A loop methionine, its flexible nonpolar side chain set beside strands rich in lysine and arginine, marks this site on the TfoX/Sxy family protein from a Myxococcales bacterium.

Target sequence: MAYDEKLAARIRKLLSASQLLGAQQVEEKRVMGKLAFMVNGSMCCSVSEDSLLIRVHPEEREALLSQPHVSAMQMGKRTMRGFVRIAPPAYRSVAALRQWLERGINAGAK

Starting minibinder, 65 residues: QMTREEAVEEIKEAFLEKYEKNKDIDDVAEQVYAMAKHAFYGEDDEETIKLIEEGLEEGKKLLKQ

Backbone model:
Amino acid sequence: MAYDEKLAARIRKLLSASQLLGAQQVEEKRVMGKLAFMVNGSMCCSVSEDSLLIRVHPEEREALLSQPHVSAMQMGKRTMRGFVRIAPPAYRSVAALRQWLERGINAGAK
Amino acid sequence: QMTREEAVEEIKEAFLEKYEKNKDIDDVAEQVYAMAKHAFYGEDDEETIKLIEEGLEEGKKLLKQ
């Protein structure tokens, strides 16, 4: 299994910029071939080969799911209310990707 | 490629590592579950779910020792 290395590089560049993080700590972790970006000990996002998992506030989830290219993280009976999966069109631009990352950072900050 | 046993062990270790930094068991379990499900994107089979839940349960079990 692999992850989109170009997307990972885009995320790494945005997370290293101080205006997004305010000098917060960022770690990268590999789990089952995917690359997770941890911010202050909480997962912000996870990169796969063709999609991006983003942490979100549960109260925002339904509104986000109404957008194109955003889908639920639900399988079987387990509902992942704090996450959404997004496809490439949703994060193609720098501005869109930055907004998703900010959302993931804010959701993990609690 | 990763075997079933290796995947269960990796999920357990990820849970325990994150628990050291965040003592909210439910939040940690959700993060690890979401990551593991992302690794199996597009698949929704009972064996995959059992694998993930087994790793999480083994991690939680060690916390009770």

All structures and binding effects here are computed estimates that no experiment has tested. Each mutant is made from and compared with the reference, the best design so far, and its replacements carry forward only if it becomes the new reference. Replacements are always in the binder.

## His38→Phe

With no reliable starting pose to define its contacts, does His38→Phe in helix 2 bind better or worse? Worse; predicted binding drops. The pose stays uncertain, so contacts offer no explanation.

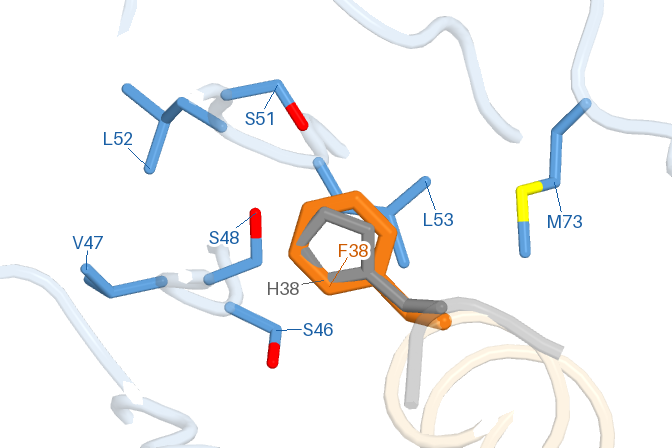
His38→Phe, old side chain gray and new orange, with target residues including Ser46 and Leu53 in blue. Dashes in these pictures mark polar contacts in a single prediction; a bond that most other predictions lack is treated as absent in the text.

## Ala34→Tyr + His38→Asp

Is binding tighter, looser or the same with Ala34→Tyr + His38→Asp, at helix 2 positions with no defined partners yet? Looser, the model predicts, again without a dependable pose to interpret.

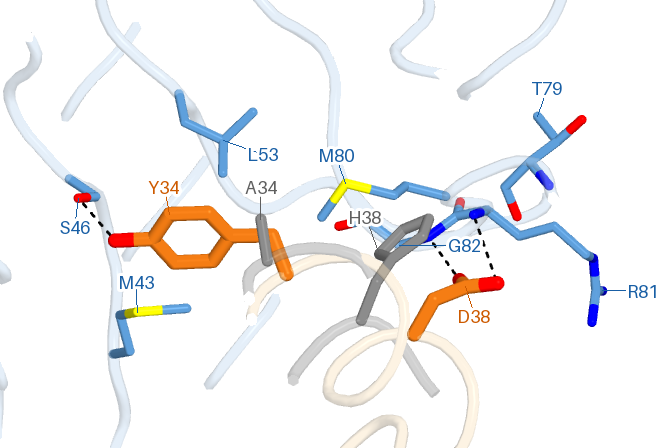
Ala34→Tyr + His38→Asp near target Ser46 and Met80, with the old binder overlaid on the new pose.

## Glu17→Asp + Tyr33→Gln

Would Glu17→Asp + Tyr33→Gln, in helices 1 and 2 of this unsettled binder, strengthen its grip? Yes, predicted binding strengthens, and this becomes the reference. A pose emerges in which Asp17 forms a salt bridge with target Lys29 and Gln33 hydrogen-bonds to target Arg78. Both suit basic partners, though their contributions cannot be separated.

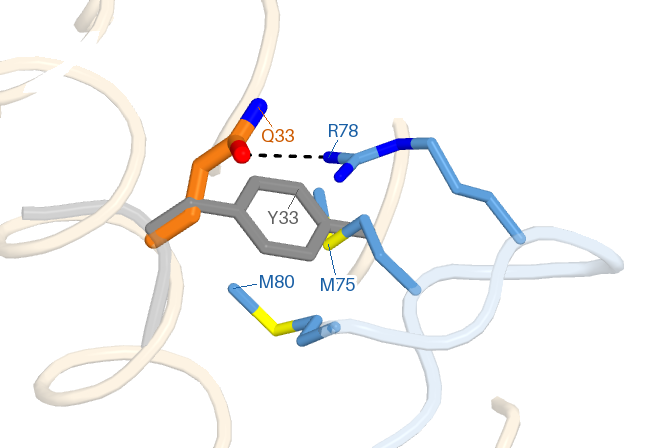
Tyr33→Gln with target Met75, Arg78 and Met80.

## His38→Tyr + Ile49→Asp

Binder His38 now hydrogen-bonds to the target's Ser46 backbone and Ser51, nestling among its Val47, Ser48, Leu52, Leu53 and Arg85. Ile49 in helix 3 rests on target Met75. Is His38→Tyr + Ile49→Asp better or worse? Far worse; predicted binding drops, and the pose becomes uncertain. Tyrosine may crowd the pocket, or aspartate may spoil a nonpolar contact.

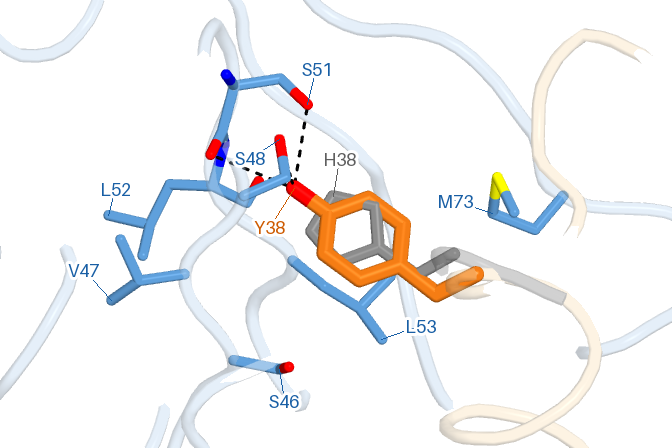
His38→Tyr with target Ser46, Ser51 and Leu53.

## His38→Phe + Tyr41→Glu

Binder His38 occupies that pocket, while loop residue Tyr41 has no steady partner. What is the verdict on His38→Phe + Tyr41→Glu? Tighter by prediction, making this the reference. Phe38 fills the pocket without histidine's hydrogen bonds, and Glu41 lies near the like-charged target Asp50. Phenylalanine alone fares worse in the starting design, so the gain may depend on the established pose or on Glu41.

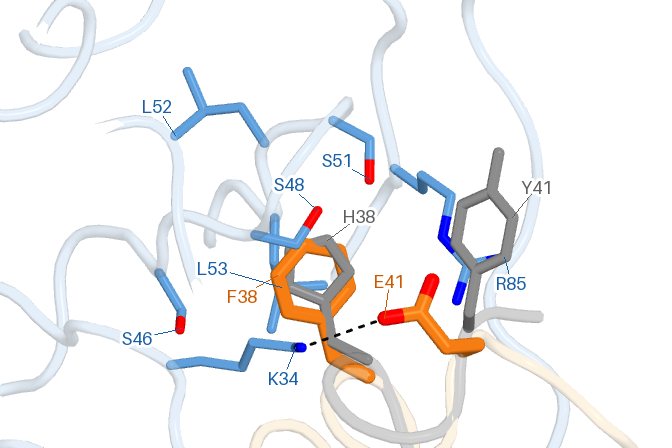
His38→Phe + Tyr41→Glu with target Ser46, Leu53 and Arg85.

## Glu30→Lys + Asp44→Arg

Glu30 in helix 2 leans on target Phe83, and Asp44 in the binder's loop hydrogen-bonds to the target's Gly76 backbone. Would Glu30→Lys + Asp44→Arg strengthen the grip? No, the modelled grip weakens greatly, leaving no reliable pose. The site's basic residues probably repel the added positive charge.

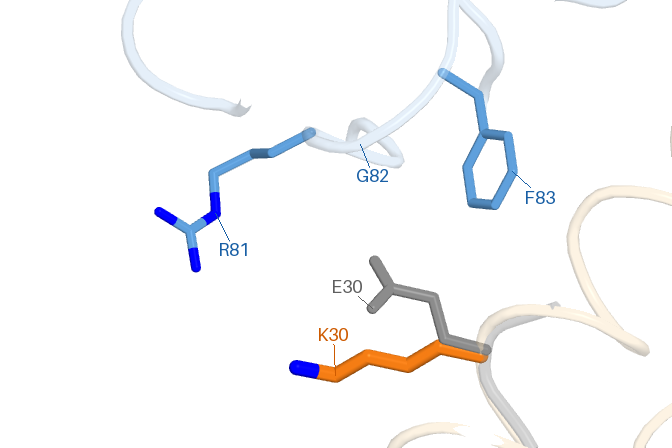
Glu30→Lys overlaid on the earlier pose, with target Arg81, Gly82 and Phe83.

## Gln33→Phe

Binder Gln33 hydrogen-bonds to target Arg78. Does Gln33→Phe bind better or worse? Much worse, according to the prediction. The ring reaches target Met75 and Met80, but this packing apparently cannot repay the lost hydrogen bond and the disturbed contacts nearby.

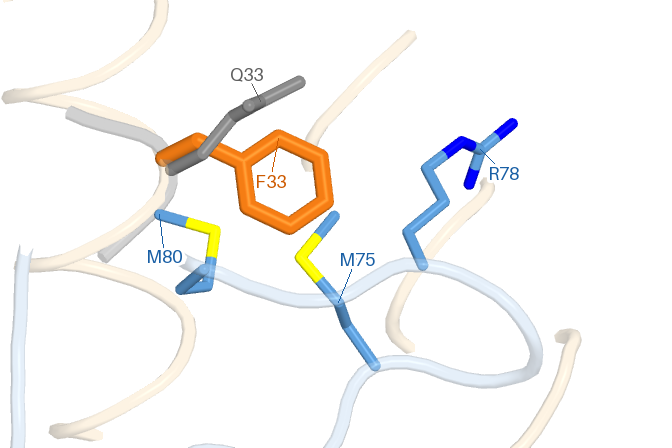
Gln33→Phe with target Met75, Arg78 and Met80.

## Asp45→Glu

Asp45 in helix 3 has no lasting target contact. Is Asp45→Glu tighter, looser or the same? About the same in the model, so the reference stands. Glutamate keeps the charge and only grazes target Gly76, probably too little to matter.

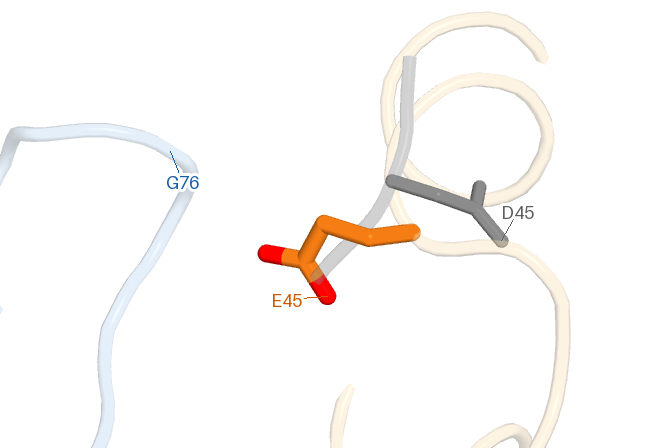
Asp45→Glu with target Gly76.

## Ala14→Leu

Ala14 in helix 1 has no steady target partner. Would Ala14→Leu strengthen the grip? Yes, predicted binding strengthens greatly, giving a new reference. Leu14 settles against target Lys29 and Val31, and binder Met35 gains contact with target Met38. Leucine likely fills nonpolar space that alanine cannot reach.

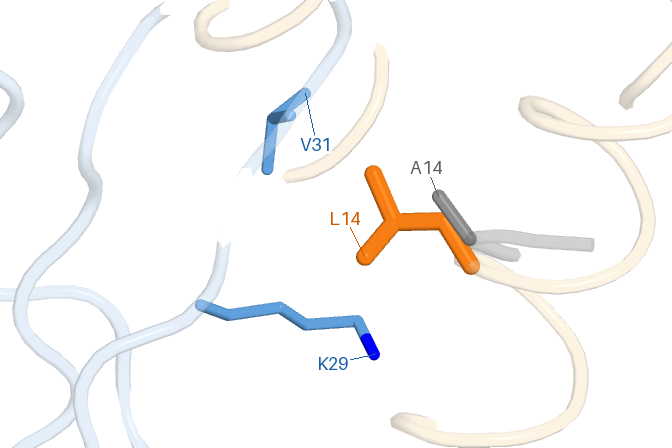
Ala14→Leu with target Lys29 and Val31.

## Leu14→Tyr + Glu30→Met

Binder Leu14 touches target Lys29 and Val31, while Glu30 now pairs with target Arg78 and touches its Phe83. Is Leu14→Tyr + Glu30→Met better or worse? Far worse; expected binding drops. Both positions keep their packing partners, but methionine cannot form the salt bridge. That loss is a plausible cause, as is tyrosine's bulk.

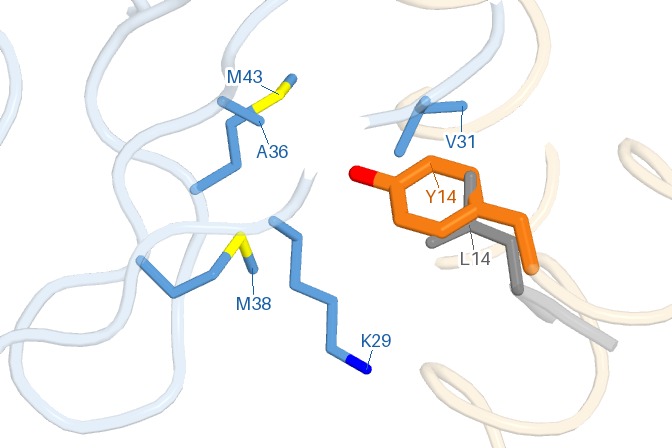
Leu14→Tyr with target Lys29, Val31 and Met38.

## Phe40→Leu + Thr48→Ala

Phe40 in helix 2 lies against target Met32, and Thr48 in helix 3 has no regular partner. Is Phe40→Leu + Thr48→Ala tighter, looser or the same? Tighter, as modelled, and both enter the reference. Leu40 keeps target Met32, Ala48 makes no steady contact, and binder Phe38 and Ala39 gain target Met73 and Lys34, respectively. Either replacement may help helix 2 seat better.

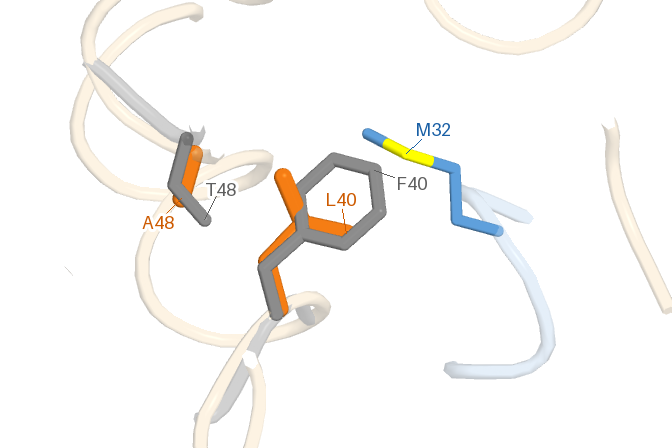
Phe40→Leu + Thr48→Ala with target Met32.

## Ala39→Leu + Glu53→Val

Binder Ala39 sits against target Met32 and Lys34, while Glu53 in helix 3 brushes target Met75. Would Ala39→Leu + Glu53→Val strengthen the grip? No, the predicted grip is far weaker and the pose unresolved. Leucine may not fit alanine's space, though valine could contribute.

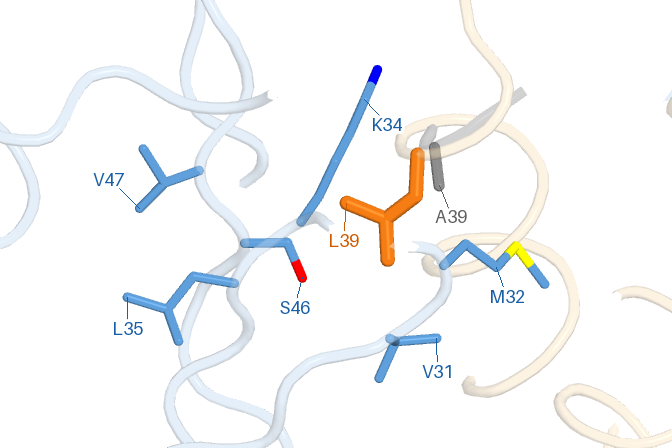
Ala39→Leu with target Val31, Met32 and Lys34.

## Asp27→Asn + Ile52→Asp

Asp27 in helix 2 forms a salt bridge with target Arg55, and Ile52 in helix 3 contacts target Met75. Is Asp27→Asn + Ile52→Asp better or worse? Far worse in computed binding, with no trustworthy pose. Removing a charge pair and putting a carboxylate beside methionine could each be costly.

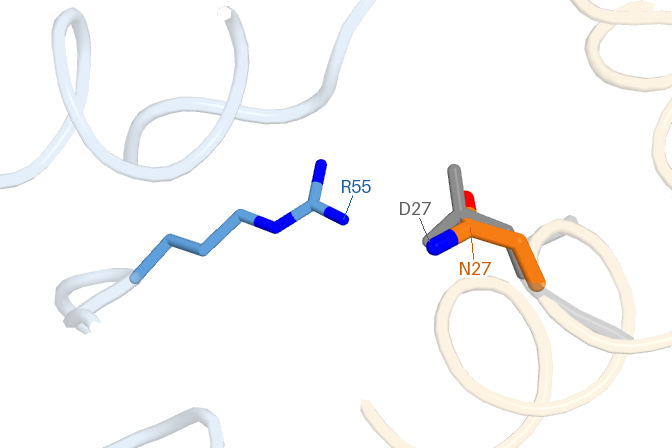
Asp27→Asn overlaid on the earlier pose, with target Arg55.

## Gln31→Ala + Ala39→Val

Gln31 in helix 2 hydrogen-bonds to the target's Met43 backbone and lies along its Met43 and Arg55. Ala39 meets target Met32 and Lys34. What is the verdict on Gln31→Ala + Ala39→Val? Much looser, by prediction. Val39 keeps its partners, but Ala31 only skims target Arg55 and Phe83, and binder Glu30 loses its salt bridge. Losing glutamine's anchor probably hurts, and valine may add crowding.

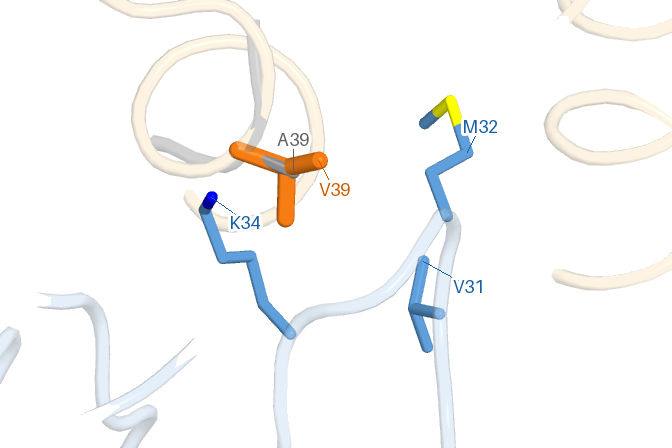
Ala39→Val with target Val31, Met32 and Lys34.

## Asp27→Asn + Glu53→Trp

Binder Asp27 pairs with target Arg55, and Glu53 just reaches target Met75. Would Asp27→Asn + Glu53→Trp strengthen the grip? No, predicted binding stays roughly level, and the reference is kept. Asn27 merely brushes target Arg55, and Trp53 finds no steady partner. The bridge thus seems dispensable, pointing to Ile52→Asp as the likelier cause of the earlier drop.

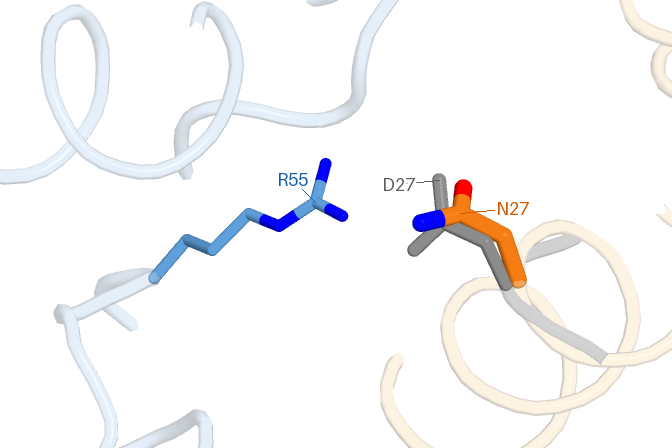
Asp27→Asn with target Arg55.

## Gln33→Glu + Ala34→Gln

Binder Gln33 hydrogen-bonds to target Arg78, and Ala34 abuts target Phe83. Is Gln33→Glu + Ala34→Gln better or worse? Worse; modelled binding falls sharply. Glu33 forms a salt bridge with target Arg78 and Gln34 hydrogen-bonds to target Arg55, but binder Asp27 and Glu30 lose their bridges and Gln31 its backbone bond. The newcomers seem to compete for arginines already engaged.

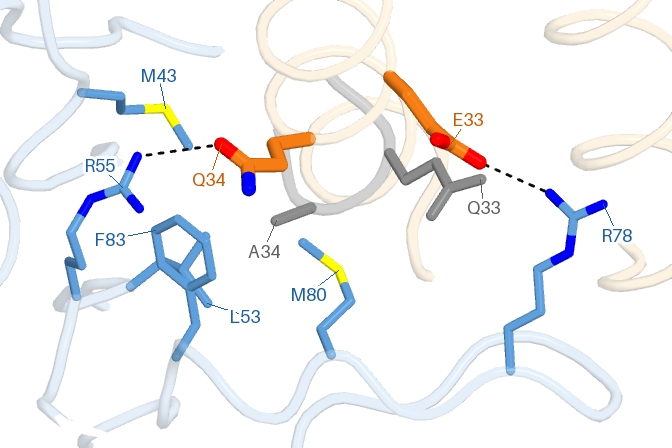
Gln33→Glu + Ala34→Gln with target Arg55, Arg78 and Phe83.

## Asp27→Leu + Leu40→Phe

Binder Asp27 pairs with target Arg55, and Leu40 touches target Met32. Is Asp27→Leu + Leu40→Phe tighter, looser or the same? Far looser in the model. Leu27 hardly meets the arginine, Phe40 has no steady contact, and binder Glu30 and Gln31 lose polar links, suggesting that helix 2 shifts.

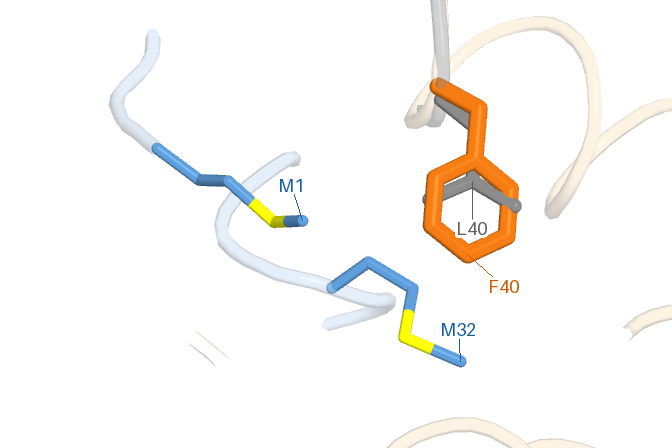
Leu40→Phe with target Met1 and Met32.

## Glu10→Lys + Lys37→Glu

Glu10 in helix 1 touches target Met32 and hydrogen-bonds to its backbone, while Lys37 in helix 2 rests on target Met73. Would Glu10→Lys + Lys37→Glu strengthen the grip? No, the expected grip weakens greatly. Lys10 loses contact, Glu37 moves to target Met75 and Met80, and binder Glu30 loses its bridge. Net charge is unchanged, so its placement apparently matters.

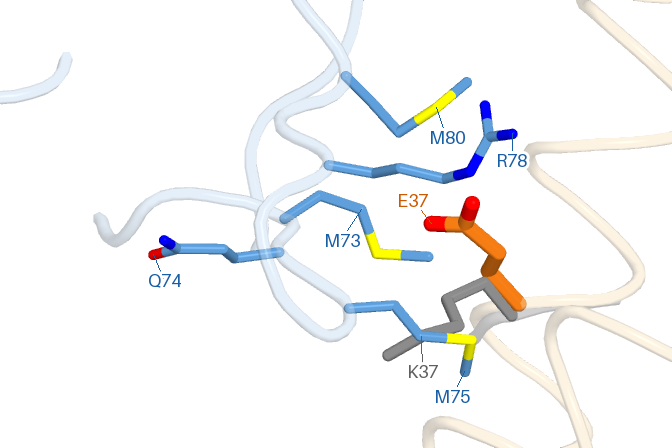
Lys37→Glu with target Met73, Met75 and Met80.

## Leu14→Tyr + Ala36→Pro

Binder Leu14 covers target Lys29 and Val31, and Ala36 in helix 2 grazes the same valine. Is Leu14→Tyr + Ala36→Pro better or worse? Far worse in predicted binding, and no clear pose remains. Proline probably disrupts the helix, although tyrosine may also fit poorly.

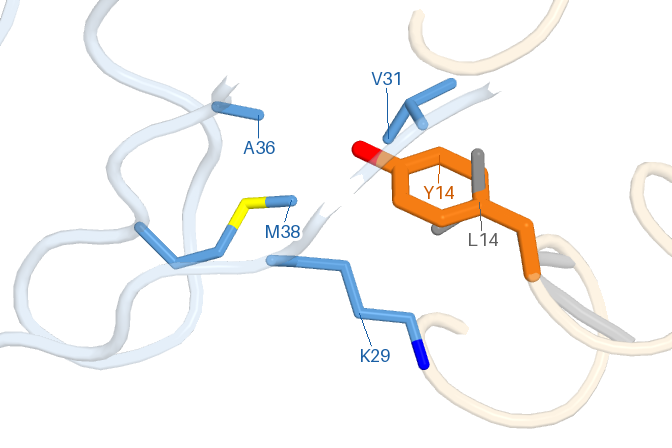
Leu14→Tyr overlaid on the earlier pose, with target Lys29 and Val31.

## What the predictions favor

The best design is the reference reached with Phe40→Leu + Thr48→Ala, which also carries Ala14→Leu + Glu17→Asp + Tyr33→Gln + His38→Phe + Tyr41→Glu. It is predicted to bind far better than the start, through a confidently modelled interface.

Final sequence: QMTREEAVEEIKELFLDKYEKNKDIDDVAEQVQAMAKFALEGEDDEEAIKLIEEGLEEGKKLLKQ

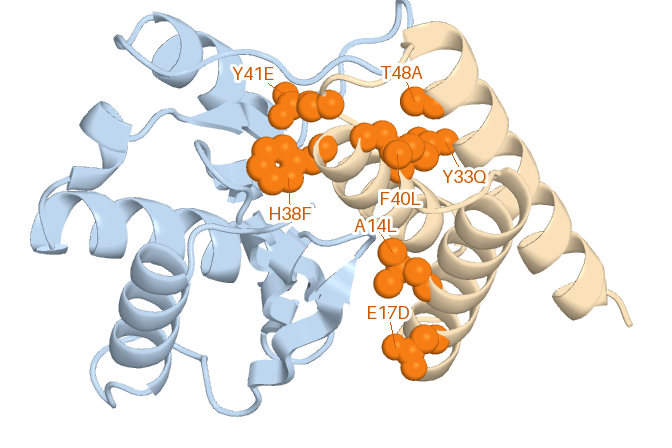
The final complex, target pale blue and binder pale orange, with side chains that differ from the start as orange spheres.

Helix 2 carries most of the interface. The predictions favor aromatic Phe38 in the pocket around target Leu53, nonpolar Met35 and Leu40 against target methionines, and small residues at binder positions 34 and 39. Polar side chains complete this face: Gln31 bonds to the target's Met43 backbone, Glu30 and Gln33 engage target Arg78, and Glu41 forms a salt bridge with target Arg85. Binder position 27, facing target Arg55, appears to accept aspartate or asparagine.

On the flanking helices, the models favor Glu10 at target Met32, isoleucines at 49 and 52 against target Met75, and Leu14 against target Lys29 and Val31, the clearest gain from a single replacement. They argue against phenylalanine at binder position 33. Less certainly, since the evidence comes from paired replacements, they suggest avoiding positive charge at 10, 30 and 44, acids at 37, 49 and 52, tyrosine at 14 or 38, larger residues at 34 and 39, and proline within helix 2.